Designing a Minibinder Against a Bacterial 8-Oxo-dGTP Diphosphatase

The binder covers a patch of bacterial 8-oxo-dGTP diphosphatase where a loop rich in aromatic side chains lies near strands bearing lysine and arginine. The binder is a helical protein of 94 residues. All structures here are models, and every statement about binding is a prediction drawn from them, not a measurement.

Target sequence: MKLTEVAAAVIERKAADGTTGFANEFLLGRRAPGTFYPGYWEFPGGKVEPGETAHAALVRELAEELGIGVLRADPWLRREHIYEHAHVRLNFFRVRDWCGELHDHVHSALAWQRADGLTVSPMLPANAPVLAALALPDFYAITHAGEIGIDAQLMALASALEAGLRLVQLREPTLDAARRAAFVHAAVDLCHQYGARAGQWRPGSGRGGRRRRRAPAGANAGDAGGAAGAAAGRRLLPHAGRT

Starting binder sequence: MARWRDLSPEERRRRLDARDVRGLGDDLHEYIESFPPDQRDRVFDVLDRIDDFLEEAKKAGMSEEDIIRDPRNPELFRELRRALNAGGQEVRER

Structure prediction before any mutation:
């Protein structure tokens, strides 16, 4: 069975809630009567045509299905799925910038959803891993306060949290224990103000270390440490430089 | 209303392309065309019943919401899946 390329969109907007979370909403469409899987909810998209890139297919499909012009689409996640009649590769893009008004040219309904609690059902069968990936932050950042100073690092962390950072690794091998504890406390408090998760790095937890320490007190509640892999990138927090 | 078995291959392809997940109608068309003739006819019979249901619903003034919630909608979809699975199994067992 040949491999067929499909482009699909996670079309996102900021949640209107404003009180606690910075979780984005994403758009789902309900499949129309007379289609296969009628009444099931899906991410908008379609087949990549011969001679077309997945990005071009995404732009074309969103114009056709929703009436929108894509201004930015970032590659995000790729999954394979086997239907009875097709072996597909789903190329997911995150779409956060578009023009025009949404129309349901193809779908029987459109709905904005949050990954932490869908209000629509049923979803197409392959969606659970994608929904789990949407619950993860886009990327996480690693602190380096020992290099730039604690105050500068906390300022950079605050700025990154304001800009949407939601997962932070607190890794400070060069700070002494007292300064590291003070930094971790302040950084965790700051992350929690934005609903972000902070995980503390432990000495010997690298690839060379054989021993693993238990989860640290207070700093790692709800830590998603092992889940940060393929769906999220690593970054050093930027300098809190002056301009 | 034309029966599916009486449509041209190109018209079958166009109609499947409009209906399948993620625009995979060409692949679905090729899959069905690979079936033994009796299994293809079974799939076409279910597609005809789906078309008959949708036409009946249109004449009755049903909204899309009413159609989706009607018990015949999920039942016809299950029948289509069964027919496709049966035809695919016959091909694999050859």
């Amino acid at each position: 069975m040949k491999l067929t390329e499909v482009a699909a969109a996670v079309i996102e907007r900021k949640a209107a809630d404003g009180t606690t979370g910075f979780a984005n909403e994403f758009l789902l469409g309900r499949r129309a009567p007379g289609t296969f899987y009628p009444g099931y909810w899906e991410f908008p998209g379609g087949k990549v045509e011969p001679g077309e890139t997945a990005h071009a297919a995404l732009v074309r499909e969103l114009a056709e299905e929703l009436g929108i012009g894509v201004l930015r689409a970032d590659p995000w996640l790729r999954r394979e799925h086997i239907y009875e009649h097709a072996h597909v590769r789903l190329n997911f893009f995150r779409v956060r910038d578009w023009c025009g008004e949404l129309h349901d040219h193809v779908h029987s309904a459109l709905a904005w959803q949050r990954a932490d609690g869908l209000t629509v059902s049923p979803m197409l069968p392959a969606n659970a891993p994608v929904l789990a990936a949407l619950a993860l932050p886009d990327f996480y950042a690693i602190t380096h306060a020992g290099e730039i100073g604690i105050d500068a690092q906390l300022m950079a962390l605050a700025s990154a949290l304001e800009a949407g950072l939601r997962l932070v690794q607190l890794r400070e091998p060069t700070l002494d224990a007292a300064r590291r504890a003070a930094f971790v406390h302040a950084a965790v408090d700051l992350c929690h103000q934005y609903g972000a998760r902070a995980g503390q790095w432990r000495p010997g937890s690298g690839r060379g270390g054989r021993r693993r320490r238990r989860a640290p007190a207070g700093a790692n509640a709800g830590d998603a440490g092992g889940a940060a892999g393929a769906a999220a990138g690593r970054r050093l927090l930027p300098h809190a430089g002056r301009t | 209303m034309a029966r599916w078995r009486d449509l041209s291959p190109e018209e079958r392809r166009r109609r499947l392309d409009a209906r399948d997940v993620r625009g995979l109608g060409d692949d679905l068309h090729e899959y069905i065309e690979s079936f033994p003739p009796d299994q293809r006819d079974r799939v076409f019979d279910v597609l005809d019943r789906i078309d008959d249901f949708l036409e009946e619903a249109k004449k009755a003034g049903m909204s899309e919401e009413d159609i989706i919630r009607d018990p015949r909608n999920p039942e016809l979809f299950r029948e289509l899946r069964r027919a496709l699975n049966a035809g695919g199994q016959e091909v694999r067992e050859r």

The target's aromatic loop runs from Pro33 to Pro38, its basic residues include Arg30, Arg31 and Lys47, and a second loop carries Glu84 and His85. Each trial makes one or more replacements in the parent sequence, meaning the best design so far, and is compared with that parent.

The first trial changes aspartate 27 to phenylalanine. Following this replacement, predicted binding is greatly reduced. In the binder's second helix, Asp27 forms salt bridges with the target's Lys2 and Lys47 and rests against Ala86. The variant has no reliable bound model, probably because a bulky, uncharged ring cannot pair with lysine.

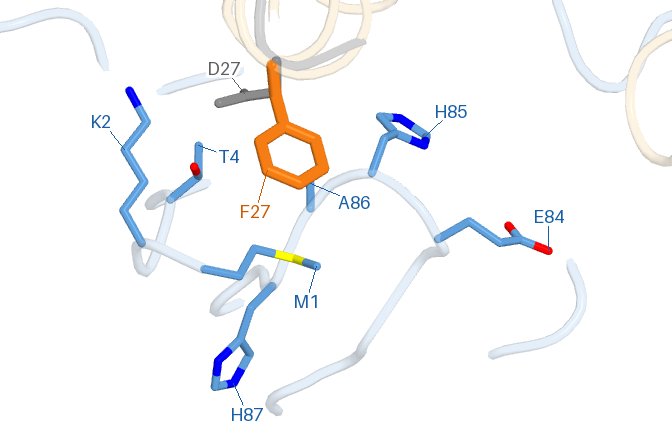
Aspartate 27 to phenylalanine, overlaid on the parent's pose near the target's Lys2, Thr4 and Ala86, with the old side chain gray, the new one orange and target residues blue. In every panel, a dashed line is a polar contact in that particular model; the description keeps to bonds found in a majority of the models.

The next trial changes glutamate 64 to aspartate. Binding is predicted to improve, and the variant becomes the parent sequence. Both acids, in the fourth helix, lie against the target's Pro33 and Ser108, so the contacts do not explain why the shorter one fares better.

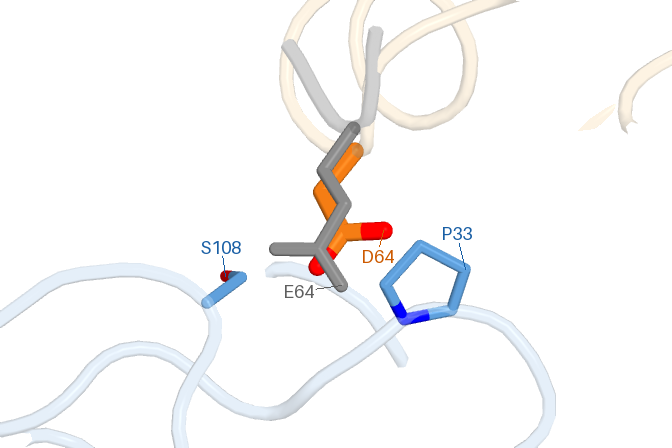
Glutamate 64 to aspartate, beside the target's Pro33 and Ser108.

The isoleucine 50 to glutamine variant is predicted to be better able to bind, and it too is carried forward. Neither side chain in this third-helix position makes a lasting contact with the target, so any effect is presumably indirect.

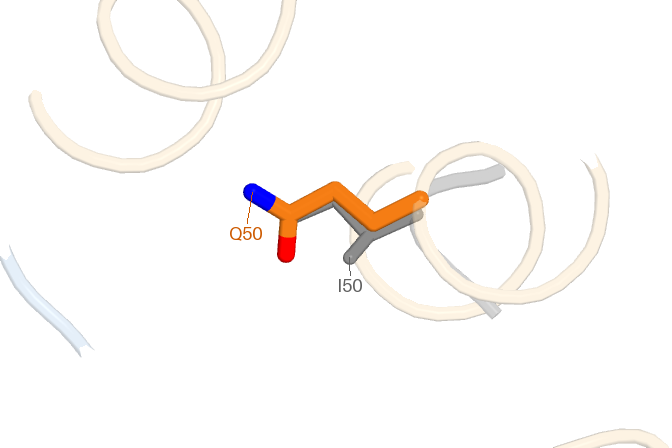
Isoleucine 50 to glutamine, with no target residue near enough to draw.

What changing aspartate 20 to methionine does to predicted binding is reduce it sharply. Asp20, in the loop between the first two helices, only grazes the target's Phe36 and His85 in this parent, yet the variant cannot be placed with confidence. Such light contacts do not account for the loss, though the loop may need a short, polar residue.

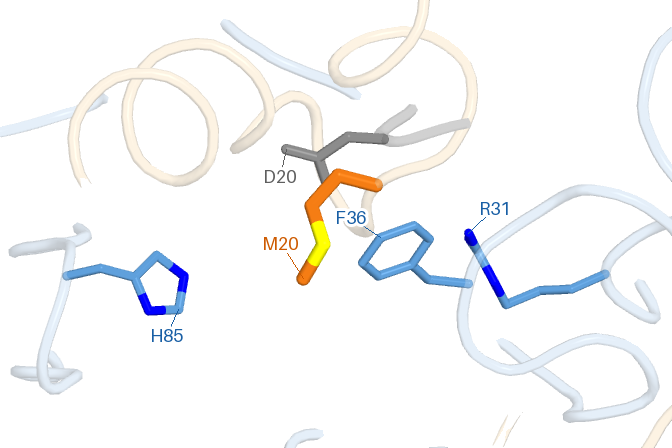
Aspartate 20 to methionine, near the target's Arg31, Phe36 and His85.

Changing glycine 23 to alanine is expected to lower affinity. In the same loop, Gly23 brushes the target's Val6, Gly46, Lys47 and Val88, whereas alanine brushes only Lys47. The added methyl group may crowd the approach or disfavor a backbone shape that glycine allows.

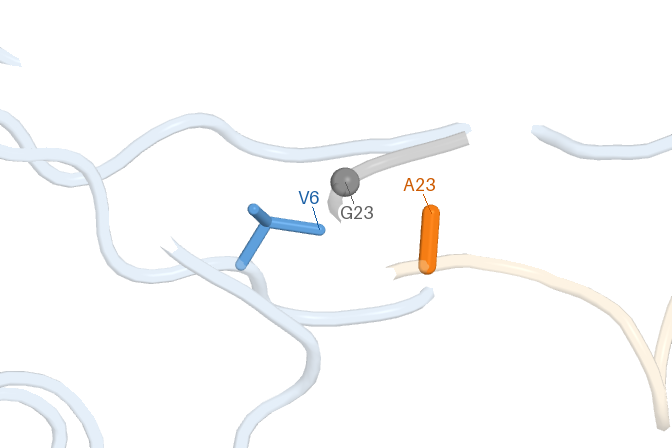
Glycine 23 to alanine, beside the target's Val6.

In the phenylalanine 77 to glutamine variant, the modeled interaction is much weaker. From the fifth helix, Phe77 presses against the target's Phe36, Tyr37, Pro38 and Tyr40. Glutamine merely skims that loop, and the binder's Leu84 also loses Phe36, although a few contacts form elsewhere. A polar amide is probably a poor partner for this cluster of rings.

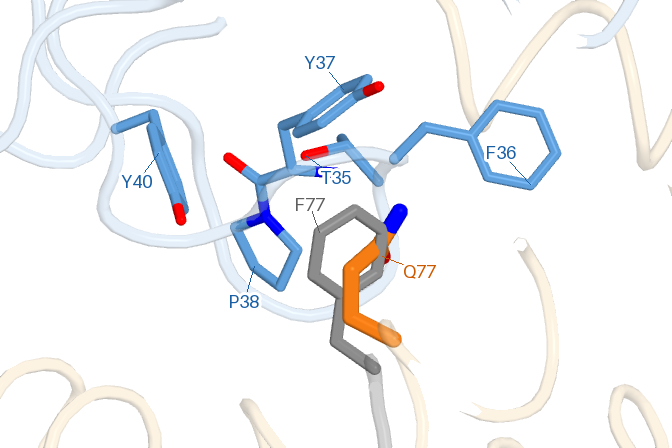
Phenylalanine 77 to glutamine, among the target's Phe36, Tyr37, Pro38 and Tyr40.

The next trial combines alanine 18 to tyrosine, aspartate 26 to threonine, phenylalanine 77 to isoleucine and arginine 81 to alanine. Following these replacements, predicted binding falls steeply, and no dependable complex emerges. Ala18 hardly meets the target, but Asp26 and Arg81 form salt bridges with its Lys47 and Glu84. Both charges disappear along with the Phe77 ring, so no single replacement can be blamed.

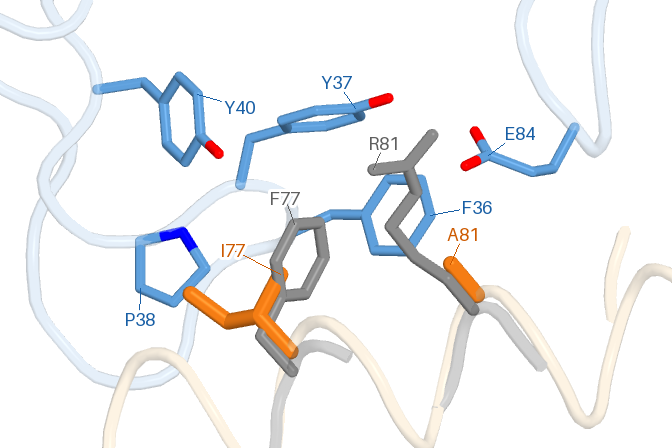
Phenylalanine 77 to isoleucine and arginine 81 to alanine, overlaid on the parent's pose near the target's Phe36, Tyr37 and Glu84.

For leucine 84 to tryptophan, the prediction is binding far weaker than the parent's. Leu84, in the fifth helix, sits against the target's Phe36, while the variant finds no convincing placement. The large indole ring may not fit where leucine does.

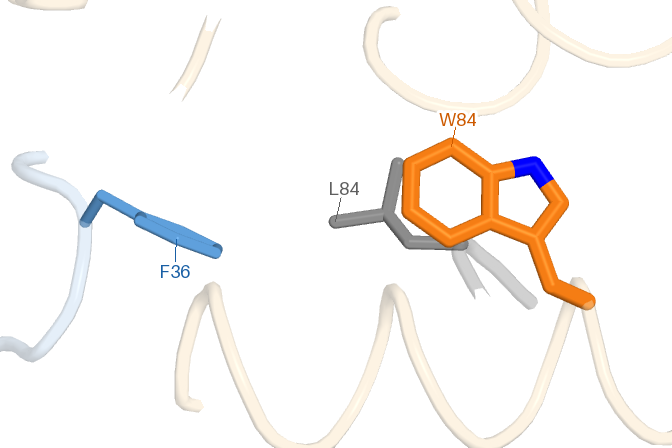
Leucine 84 to tryptophan, overlaid on the parent's pose beside the target's Phe36.

A variant pairing arginine 22 to glycine with tyrosine 31 to histidine is predicted to bind better, and it becomes the parent sequence. Arg22 makes several contacts, including a salt bridge with the target's Glu42, but lies near the like charge of the target's Arg31. Gly22 instead forms a backbone-to-backbone hydrogen bond with Lys47. The binder's His31 keeps tyrosine's hydrogen bond to the target's Glu84 backbone and its contact with His85. Relief of repulsion may help, but the two replacements are not tested separately.

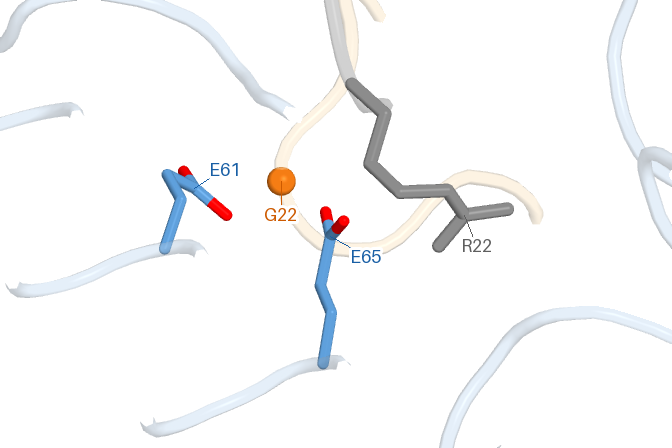
Arginine 22 to glycine, with the old binder overlaid on the new pose, near the target's Glu61 and Glu65.

What glycine 22 to alanine and aspartate 26 to glutamine together do to predicted binding is reduce it greatly. Ala22 retains the backbone bond to the target's Lys47, but Gln26 loses aspartate's light touch on that lysine, and the binder's Asp20 leaves the target's Thr35. Either crowding in the loop or the missing negative charge could be responsible.

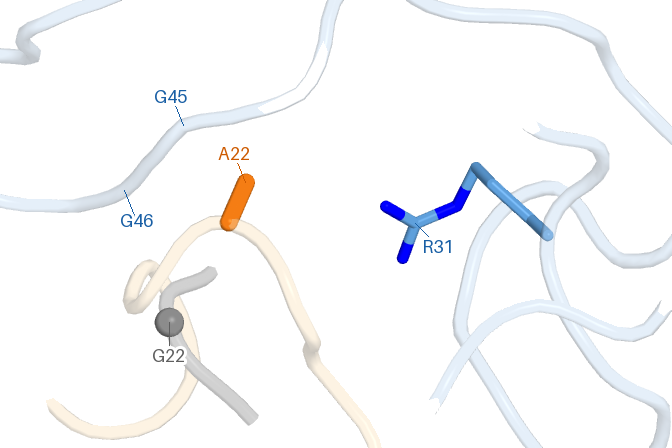
Glycine 22 to alanine, with the old binder overlaid on the new pose, near the target's Arg31, Gly45 and Gly46.

Changing aspartate 20 to alanine is expected to lower affinity. In the current parent, Asp20 forms a salt bridge with the target's Arg31, touches Thr35 and hydrogen bonds to the Phe36 backbone. Alanine offers only a backbone hydrogen bond to Arg31. The binder's Arg19 gains contacts nearby, but these apparently cannot replace the carboxylate.

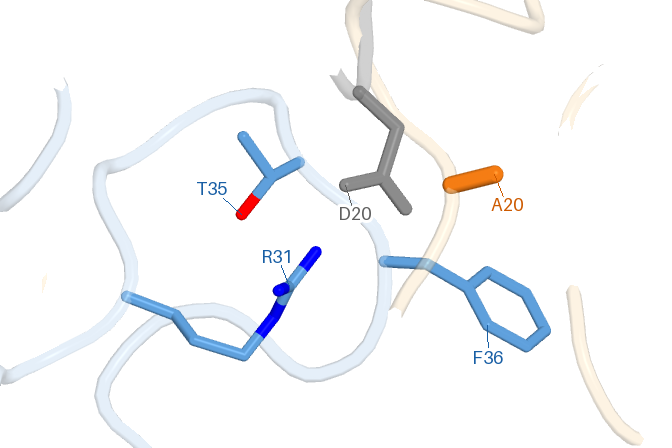
Aspartate 20 to alanine, beside the target's Arg31, Thr35 and Phe36.

In the aspartate 27 to leucine variant, the predicted interaction is severely weakened. Asp27 now hydrogen bonds to the target's Thr4, pairs with Lys47 and touches Ala86, whereas leucine only leans on Thr4. The binder's Asp26 takes up a salt bridge with Lys47, but its Leu24 loses the target's Tyr83. Leucine is close to aspartate in size, which suggests that charge and hydrogen bonding matter here.

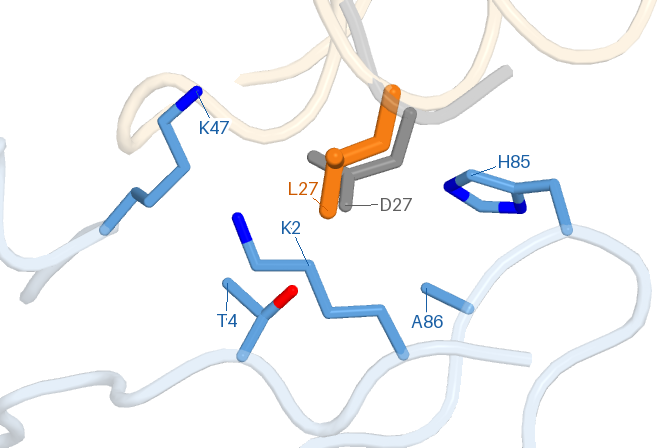
Aspartate 27 to leucine, near the target's Thr4, Lys47 and Ala86.

Following aspartate 20 to glutamine together with asparagine 73 to leucine, predicted binding is greatly reduced. Gln20 rests on the target's Phe36 without the Arg31 salt bridge, while Leu73, in the fifth helix, touches Pro38 as asparagine does. The binder shifts, and its Asp27 parts from the target's Lys47. The loss agrees with the other trials at position 20, though Leu73 may contribute.

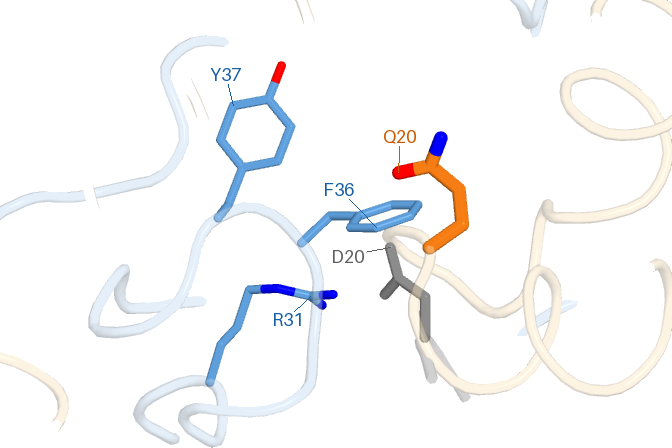
Aspartate 20 to glutamine, with the old binder overlaid on the new pose, near the target's Arg31, Phe36 and Tyr37.

For leucine 28 to asparagine with arginine 81 to tyrosine, the prediction is much weaker binding. Asn28 still meets the target's His85. Arg81, however, hydrogen bonds to the target's Tyr37 and pairs with Glu84, while Tyr81 only grazes Tyr37. The binder moves, breaking its loop's links to the target's Arg31 and Lys47. The lost positive charge is a plausible cause, but it is not isolated.

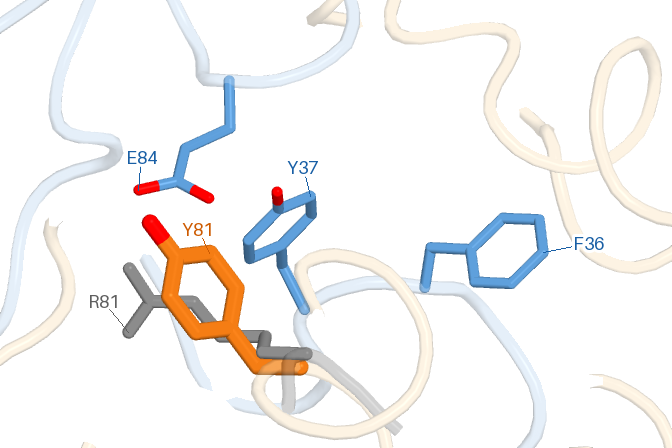
Arginine 81 to tyrosine, near the target's Phe36, Tyr37 and Glu84.

A variant combining arginine 19 to phenylalanine, aspartate 27 to proline, leucine 28 to isoleucine and phenylalanine 77 to leucine is predicted to be far less able to bind. No trustworthy complex results. The replacements disturb residues that meet the target's Gly34, Lys47, His85 and aromatic loop, respectively. Proline both removes an acid and tends to break helices, though any of the four may share responsibility.

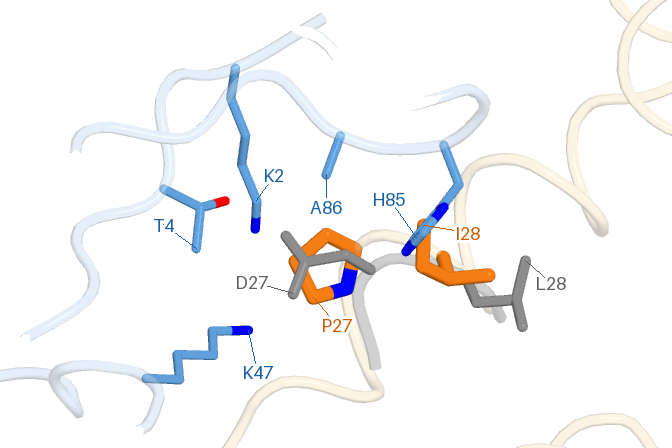
Aspartate 27 to proline and leucine 28 to isoleucine, overlaid on the parent's pose near the target's Thr4, Lys47 and His85.

The next trial combines aspartate 27 to glutamate, histidine 31 to tyrosine, glutamate 65 to aspartate and asparagine 85 to arginine. What this set does to predicted binding is improve it, and it becomes the parent sequence. Glu27 keeps aspartate's contacts and also lies along the target's Lys47, while Asp65 preserves a salt bridge with the target's Arg30. The restored Tyr31 adds packing against the target's Glu84, and Arg85 forms a salt bridge with that glutamate, which asparagine scarcely reaches. Keeping charge pairs while adding another probably helps, but the credit cannot be divided.

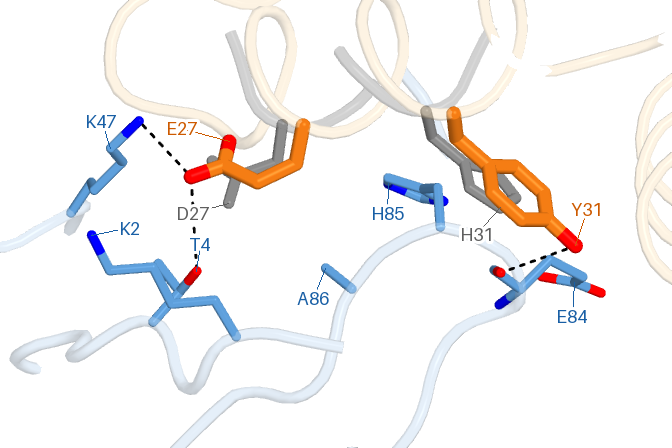
Aspartate 27 to glutamate and histidine 31 to tyrosine, near the target's Thr4, Lys47, Glu84 and His85.

Changing glutamate 27 to serine and phenylalanine 77 to leucine is expected to lower affinity. Ser27 loses the Lys47 salt bridge and only brushes the target's Lys2, Thr4 and His85. Leu77 still meets the target's Phe36 and Tyr37 but trades Pro38 for Tyr40, and the binder's Asp20 loses its contacts. Either the missing acid or the missing ring could explain the decline.

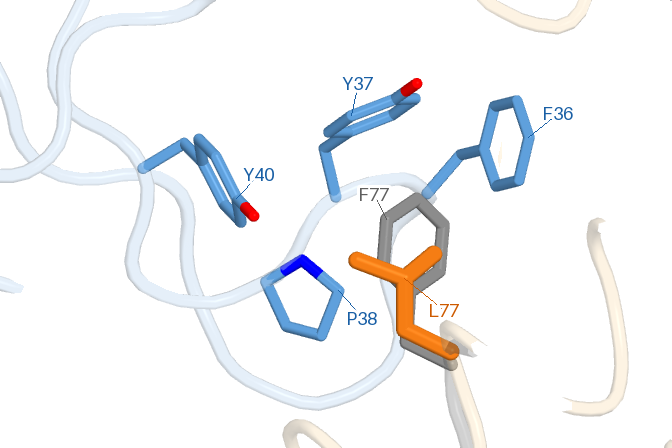
Phenylalanine 77 to leucine, among the target's Phe36, Tyr37, Pro38 and Tyr40.

The best design is therefore the parent of this last trial. It differs from the start by Gly22, Glu27, Gln50, Asp64, Asp65 and Arg85, and it is predicted to bind far better, with a confidently modeled interface.

Final binder sequence: MARWRDLSPEERRRRLDARDVGGLGDELHEYIESFPPDQRDRVFDVLDRQDDFLEEAKKAGMSDDDIIRDPRNPELFRELRRALRAGGQEVRER

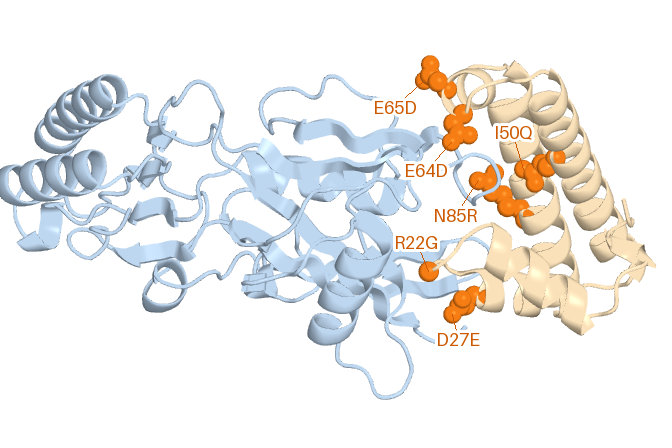
The final complex, with the target pale blue, the binder pale orange and side chains that differ from the start as orange spheres.

For this target, the predictions favor nonpolar packing flanked by complementary charges. The binder's Phe77, Leu80 and Leu84 cover the target's aromatic loop, with Ile67 and Ile68 against Pro33, while Leu24, Leu28 and Tyr31 cover the stretch from Tyr83 to Val88. Acids at binder positions 20, 26, 27 and 65 face the target's Arg31, Lys47 and Arg30, and arginines at 81 and 85 face its Glu84. Glycines at 22 and 23 appear to suit the binder's closely approaching loop.

The predictions most clearly disfavor removing the acid at binder position 20 or 27, putting glutamine in place of Phe77, enlarging Leu84 to tryptophan, or adding a side chain at 23. The preferences at 22, 26, 81 and 85 are less certain, because they rest on replacements made in combination.